# Nanobody replacements against a Cronartium Y3-like protein

The target was the glycan binding protein Y3-like domain-containing protein from Cronartium quercuum f. sp. fusiforme.

Target sequence: MSFNIRNLVILSFALFAYVYGKCRTSGATYGTPANRARASQALQSVCAELAGTYGASETKSTCRDSPENVRFNFVLQHVKNGQRVIDANECMDGMNKEITGCNQGGDTTYTNWRYSVDPNTGLCQ

Starting nanobody, numbered sequentially along the chain: QVQLVESGGGLVRPGGSLRLSCAASGSIGKINTMGWYRQAPGKQRELVARIDIFGTTVYADSVKGRFTISRDNAKNAVYLQMNSLKPEDTAVYYCNARFIARRELPYWGQGTQVTVSS

Structure prediction before any mutation:
Amino acid sequence: MSFNIRNLVILSFALFAYVYGKCRTSGATYGTPANRARASQALQSVCAELAGTYGASETKSTCRDSPENVRFNFVLQHVKNGQRVIDANECMDGMNKEITGCNQGGDTTYTNWRYSVDPNTGLCQ
Amino acid sequence: QVQLVESGGGLVRPGGSLRLSCAASGSIGKINTMGWYRQAPGKQRELVARIDIFGTTVYADSVKGRFTISRDNAKNAVYLQMNSLKPEDTAVYYCNARFIARRELPYWGQGTQVTVSS
């Protein structure tokens, strides 16, 4: 049994295609790698706030500041009809994929949830 | 201060059309959701239509097929095209916006009267 590099690359690319979201191509970045990590670190408090029950097509949002004059906008949407609950861990997993996958912000829809994390210049309102 | 400025209300006969406009001005952060609610005398305020930052729309069953909501992000504006108006559409229509903020709170316009009568 031989495993060649071409098959490994195809499998890896396919996995990335399934988990990659839409990256913004303009606007602010997270800044330094340390500041991008701050967006991920904020997810515990963000998702404690955003977890819970969502109605059909309902969105909720929040914002966090950082020391580099970049704020992080978080938006979560239930994309189906009816009610659905999301726990904090699922929220954090989905949001973090947008942060680590997209330096200028990301927006990805999965089966039931749409996750958006978007850095903007300035402070939260 | 954020201000929501509504326009386009008025008196119209059944079967007629009106277009409501609402623009947000002042401190300009990103707007999550914009929409229209209405309140007739003696009734509770009800959602008519909303559109979120993703472009997803929600309509009350009573207006589906007759009303269309749209949004212009460059102008921070929301519009409601109201066709085939009926007397039961008579109400004060309120613009609503929710900005992305540390605490997301609703902002409301002053309301514009829509009257549909013979």

Every structure and binding outcome here came from computation, not experiment.

## CDR2 and the target's strands

Round 1 applied D52->R, F54->Y and R98->F to the starting nanobody, the initial reference. D52 had rested on target T59 and hydrogen-bonded to Q77, F54 had covered target T59, V75, Q77, R114 and S116, and R98 had no steady contact. The variant ranked far lower. It had no reliable pose, and the loss could not be pinned on one replacement.

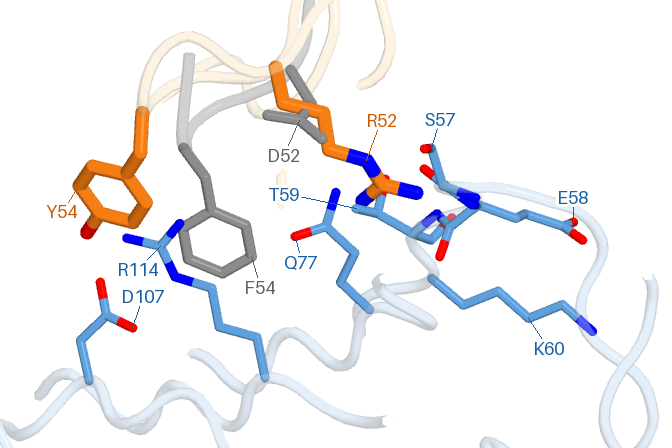
F54->Y and D52->R overlaid on the reference pose near target T59, Q77 and R114, with old side chains gray, new ones orange and target residues blue. Throughout, dashed lines are the polar contacts of just the one model drawn; only those that persist from model to model count as bonds in the text.

Round 2 made only F54->K, replacing the ring over target V75 and its neighbors. Predicted binding was much weaker, with no dependable pose. Lysine probably lacked the flat surface this patch suited, and would have brought positive charge near target R114.

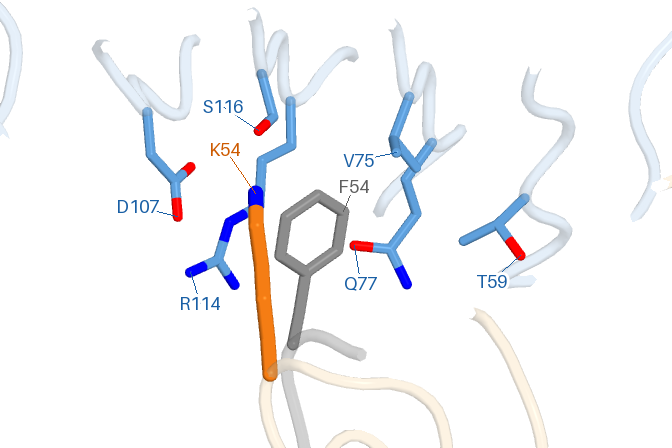
F54->K overlaid on the reference pose near target V75, Q77 and R114.

Round 3 tried F54->W over the same target patch. It underperformed badly in silico and could not be placed with confidence. Aromatic character was evidently not enough, and the larger indole may not have fitted.

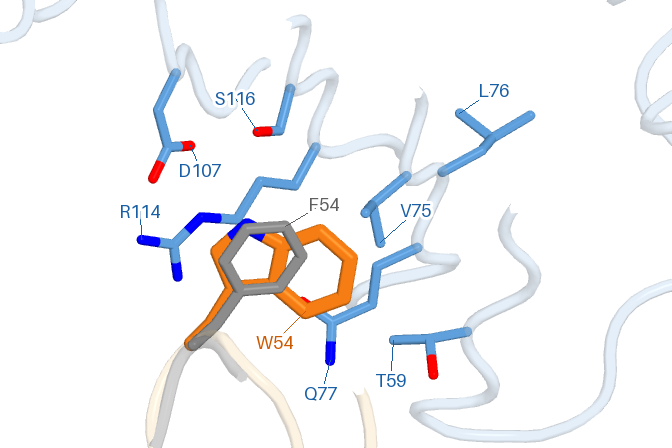
F54->W overlaid on the reference pose near target T59, V75 and R114.

## Contacts around the target's C-terminus and strands

Round 4 made I28->L in CDR1, where isoleucine had only grazed target Q125. The ranking was essentially unchanged. Leucine lay more fully against Q125, apparently to little benefit, and I28 was kept.

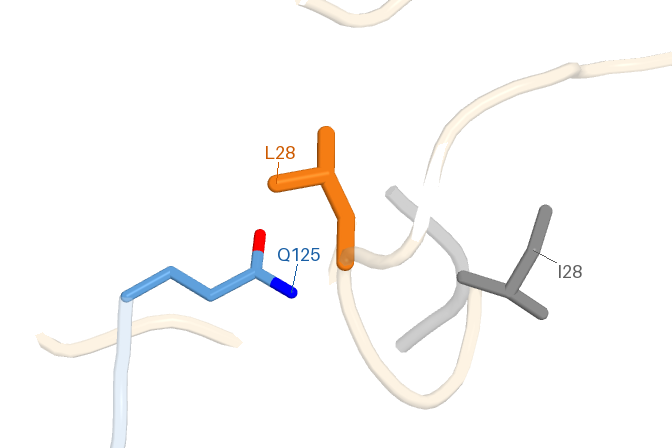
I28->L beside target Q125.

Round 5 combined T56->I, I100->V and R102->F. T56 had hydrogen-bonded to target Q77, and I100 had leaned on target S61 and N73. R102 had made backbone hydrogen bonds with target T62 and Q125, while sitting near the like-charged R64. The combination ranked far worse and gave no trustworthy pose. Isoleucine could not have replaced the threonine hydroxyl, but that was only one possible cause.

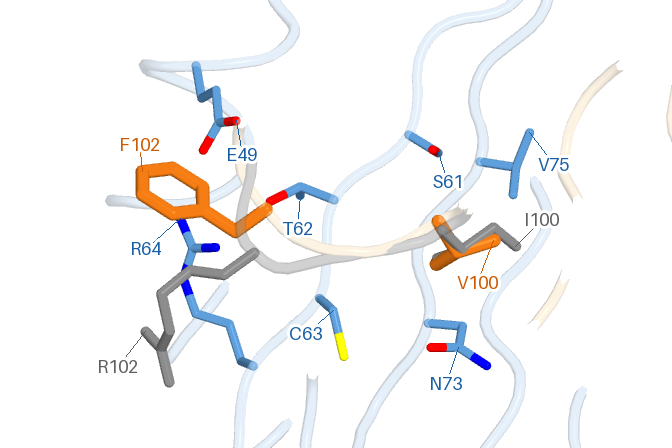
R102->F and I100->V overlaid on the reference pose near target S61, T62, R64 and N73.

Round 6 tested T56->D alone, at the hydrogen bond to target Q77. This was expected to reduce affinity sharply. No credible pose emerged, and since aspartate can also accept hydrogen bonds, the old contact did not explain the loss.

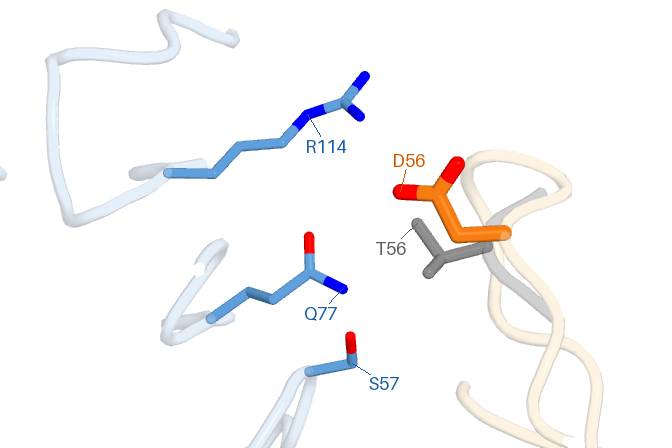
T56->D overlaid on the reference pose near target S57, Q77 and R114.

Round 7 made R102->E, reversing the charge beside target R64 at a residue whose backbone had bonded to target T62 and Q125. The variant ranked much lower and its placement was uncertain. Simple charge matching with R64 would have suggested a gain, but the acidic target D65 was also nearby and may have opposed a glutamate.

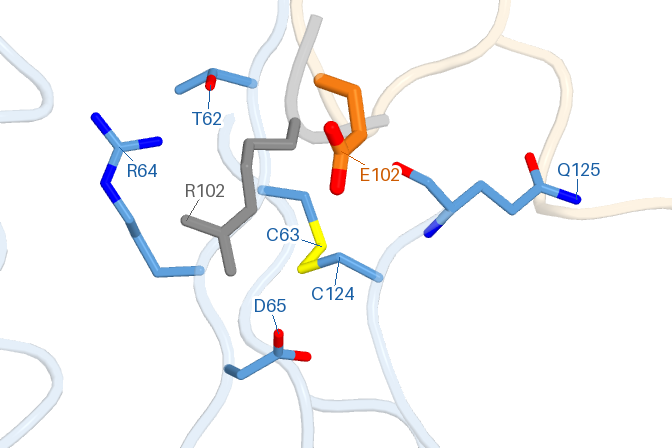
R102->E overlaid on the reference pose near target R64, D65 and Q125.

Round 8 brought together R50->K, V58->P and I100->V. R50 had brushed target A56, S57 and E58, V58 had brushed target S57, and I100 had sat against target S61 and N73. The design was predicted to bind far more weakly, without a settled pose. Proline might have distorted the nanobody strand, or valine left a gap, but neither was tested alone.

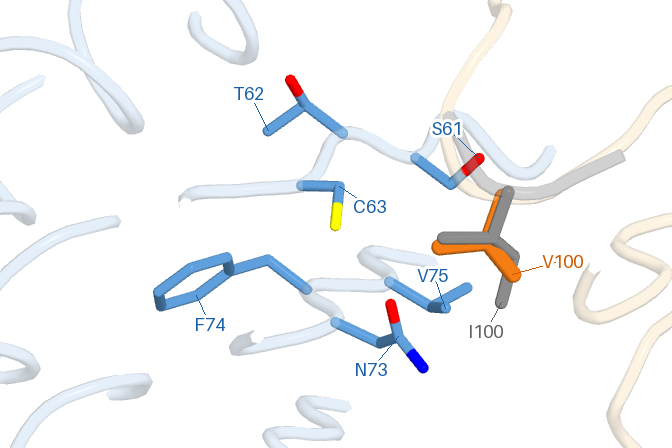
I100->V overlaid on the reference pose near target S61, N73 and V75.

## CDR1 and CDR2 around target T59

Round 9 combined G29->R, N32->D and F54->Y. G29 had lightly contacted target R71 and Q125, N32 had hydrogen-bonded to target T59, and F54 had covered the target's V75 patch. In silico, the variant underperformed heavily. With no reliable pose and both new charges and a new hydroxyl in play, the cause stayed open.

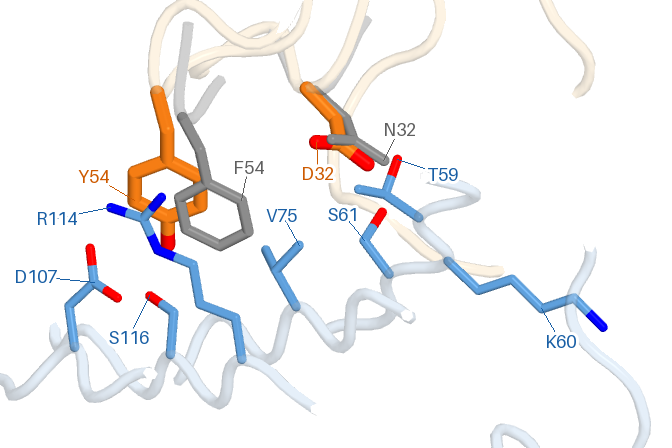
F54->Y and N32->D overlaid on the reference pose near target T59, S61 and R114.

Round 10 made D52->E, lengthening the acid that had touched target T59 and hydrogen-bonded to Q77. It ranked better and became the reference. E52 gave up Q77, lay along target S57, E58 and T59, and hydrogen-bonded to both the side chain and backbone of T59. Elsewhere, nanobody T33 gained a hydrogen bond to target T59, R50 gained one to the backbone of target A56, and T56 settled against target S57. The extra methylene probably let the carboxylate reach the strand and seated the surrounding residues better.

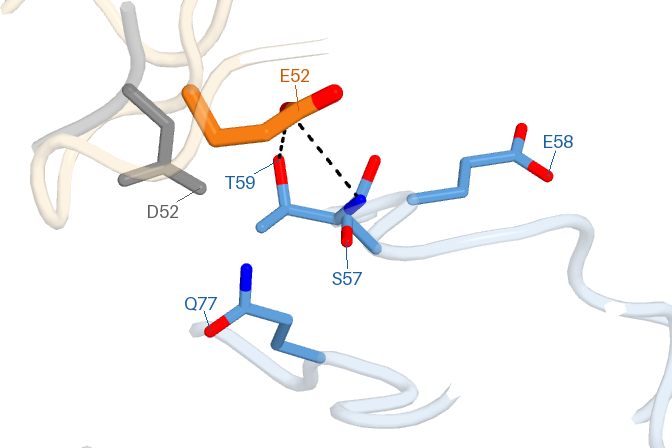
D52->E among target S57, E58, T59 and Q77.

Round 11 tried F54->G on this reference, removing the ring from target T59, V75, Q77, R114 and S116. Binding was predicted to be weaker. The nanobody adopted a different pose, with G54 only skimming target Q44, which suggested that the ring had helped fix its orientation.

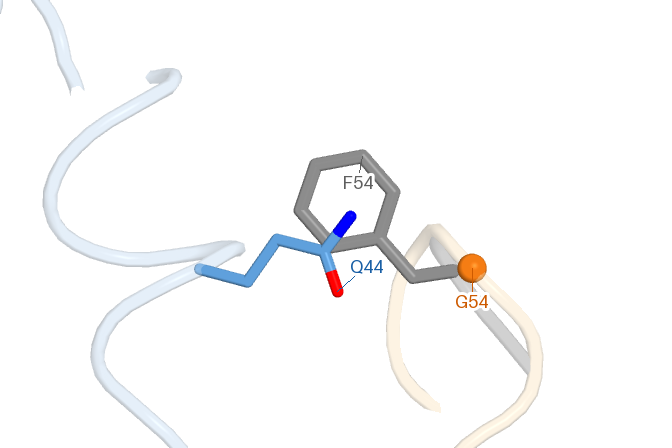
F54->G near target Q44, with the old binder overlaid on the new pose.

## CDR3 and the neighboring loops

Round 12 combined K30->N, F99->Y and I100->L. In the reference, K30 had a salt bridge with target D118 and a hydrogen bond to N120, F99 grazed target S61, and I100 rested on target S61 and N73. The result ranked far lower, and no pose was convincing. Losing the lysine's charge or reshaping position 100 could each have contributed.

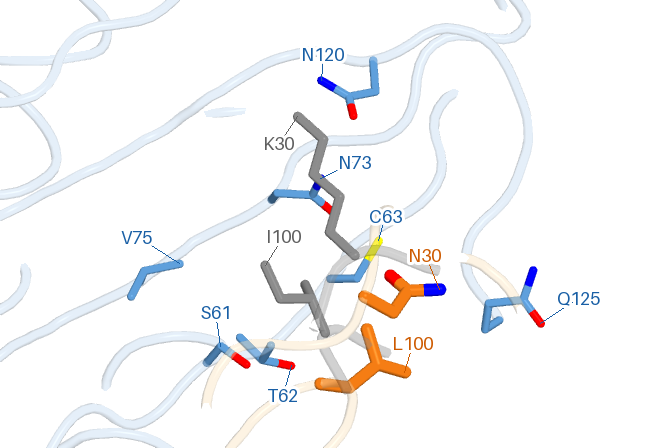
I100->L and K30->N overlaid on the reference pose near target S61, N73 and N120.

Round 13 made N32->Q, A101->V and R102->W. N32 had hydrogen-bonded to target T59, while A101 had paired backbones with target C63 and touched Q125. R102 had lain against target C124, near R64, with backbone bonds to T62 and Q125. Together the replacements were expected to reduce affinity greatly, and the pose was unresolved. Added bulk may have crowded the backbone pairing, though no replacement was isolated.

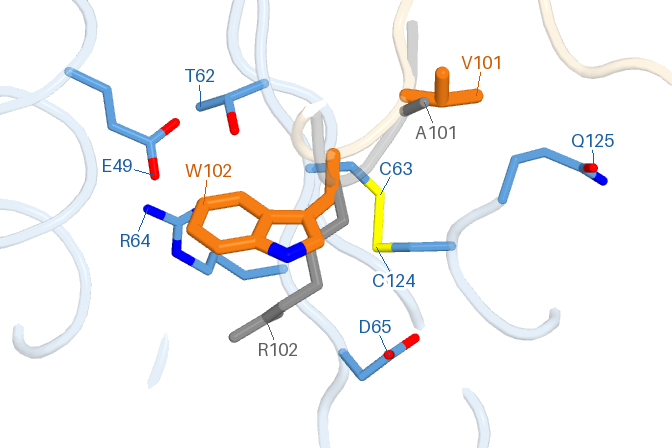
R102->W and A101->V overlaid on the reference pose near target C63, C124 and Q125.

Round 14 tested S27->F in CDR1, where serine had made only slight contact with target Q125. The variant outperformed the reference in silico and replaced it. F27 itself still only grazed Q125, but nanobody R102 gained a hydrogen bond to the backbone of target C124 and no longer sat close to R64. The benefit may have been indirect, through a shift in the loops.

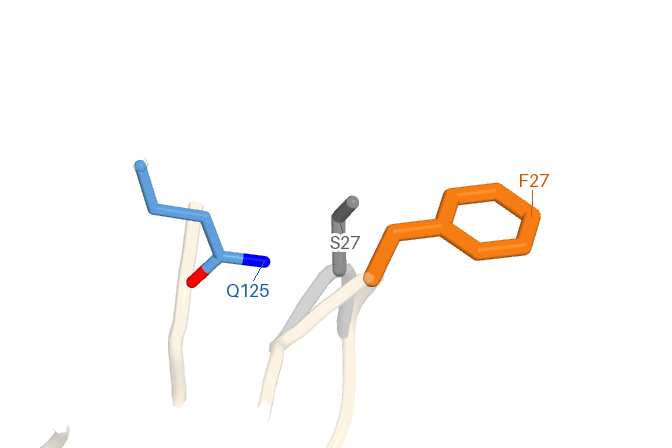
S27->F beside target Q125.

Round 15 repeated F54->W, now with E52 and F27 present, at the ring covering the target's V75 patch. It ranked far worse. Once again there was no dependable pose, consistent with too little room for tryptophan in either background.

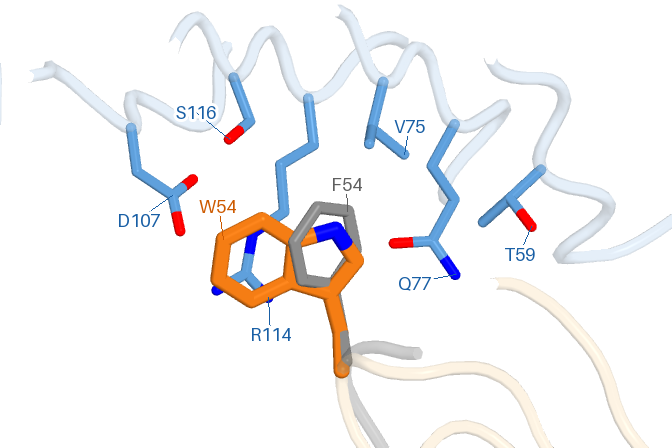
F54->W overlaid on the reference pose near target V75, Q77 and R114.

## Residues near target S61 and Q125

Round 16 combined F27->S, T33->S and P106->V. F27 had brushed target Q125, T33 had hydrogen-bonded to target T59, and P106 had no steady contact. Much weaker binding was predicted. S27 still brushed Q125, neither S33 nor V106 held a contact, and nanobody E104 lost its hydrogen bonds and packing with target S61. Undoing round 14 likely cost something, and removing the proline may have loosened CDR3, but the shares could not be separated.

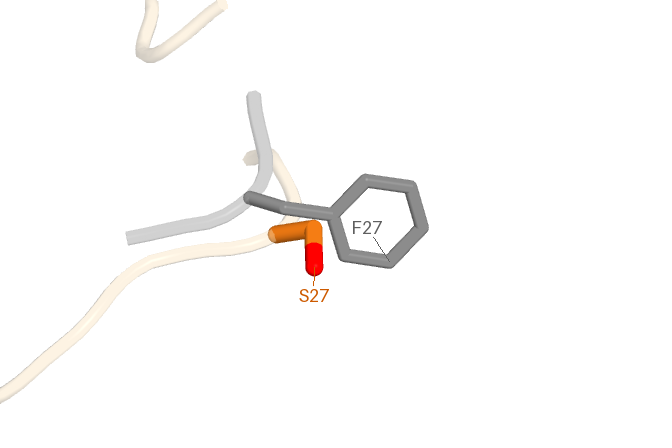
F27->S, with no target residue close enough to be drawn.

Round 17 made F99->W, enlarging a ring that had only skimmed target S61. It ranked lower than the reference. W99 reached target S61 and Q125 only lightly, while nanobody E104 lost its hydrogen bond to the S61 backbone. The bigger ring perhaps nudged CDR3 without adding useful contact.

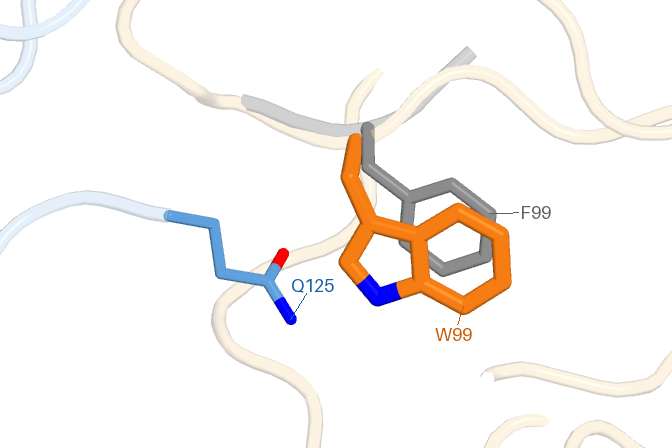
F99->W beside target Q125.

Round 18 combined G29->H, N32->L and T56->D. G29 had grazed target Q125, N32 had hydrogen-bonded to target T59 and touched S61, and T56 had rested on target S57 while bonding to Q77. The variant was predicted to bind more tightly and became the reference.

H29 lay against target R71 and Q125, hydrogen-bonding to R71, to the L123 backbone and, through its own backbone, to Q125. L32 traded its hydrogen bond for packing across target T59, K60, S61 and V75, and D56 kept the threonine's contacts. Nanobody K30 lost its salt bridge to target D118, F54 lost contact with target S116, and E104 no longer packed against target S61. The added CDR1 surface plausibly outweighed these losses, but no single replacement could be credited. T56->D had ranked far lower alone in round 6, so its effect either depended on context or was offset here.

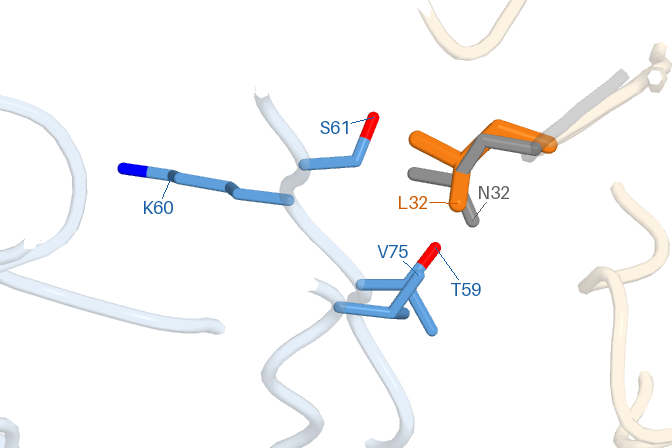
N32->L among target T59, K60, S61 and V75.

## The resulting interface

The best design came from round 18 and carried S27->F, G29->H, N32->L, D52->E and T56->D. It ranked far better than the start, with a confidently predicted interface.

Final sequence: QVQLVESGGGLVRPGGSLRLSCAASGFIHKILTMGWYRQAPGKQRELVARIEIFGDTVYADSVKGRFTISRDNAKNAVYLQMNSLKPEDTAVYYCNARFIARRELPYWGQGTQVTVSS

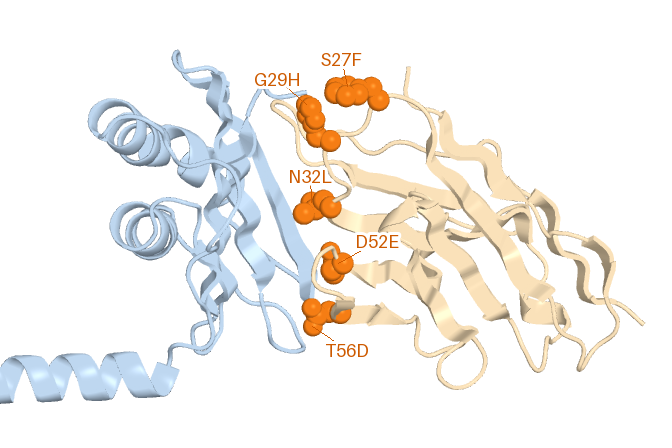
The final complex, with the target pale blue, the binder pale orange and side chains that differ from the start as orange spheres.

The predictions favored a binder that followed the target's strand from S57 to C63 and engaged its C-terminus. Near target T59, they favored glutamate over aspartate at nanobody position 52, supported by hydrogen bonds from T33 and R50. Position 54 suited phenylalanine over target T59, V75, Q77 and R114, with lysine, tryptophan and glycine all ranking lower. Leucine at 32 and a hydrogen-bonding residue at 56 fitted alongside, although aspartate there was supported only in combination.

In CDR3, the favored arrangement kept I100 against target S61 and N73, a small A101 paired with the target C63 backbone, and E104 bonded to the target S61 backbone. R102 kept its backbone bonds and ended with a salt bridge to target D65, a possible reason why glutamate fared badly there. In CDR1, phenylalanine at 27 and histidine at 29, the latter untested alone, engaged target Q125, with H29 also reaching R71 and L123.

The predictions argued against resizing the ring at 54, enlarging the one at 99, or choosing the charge at 102 from its nearest like-charged neighbor alone.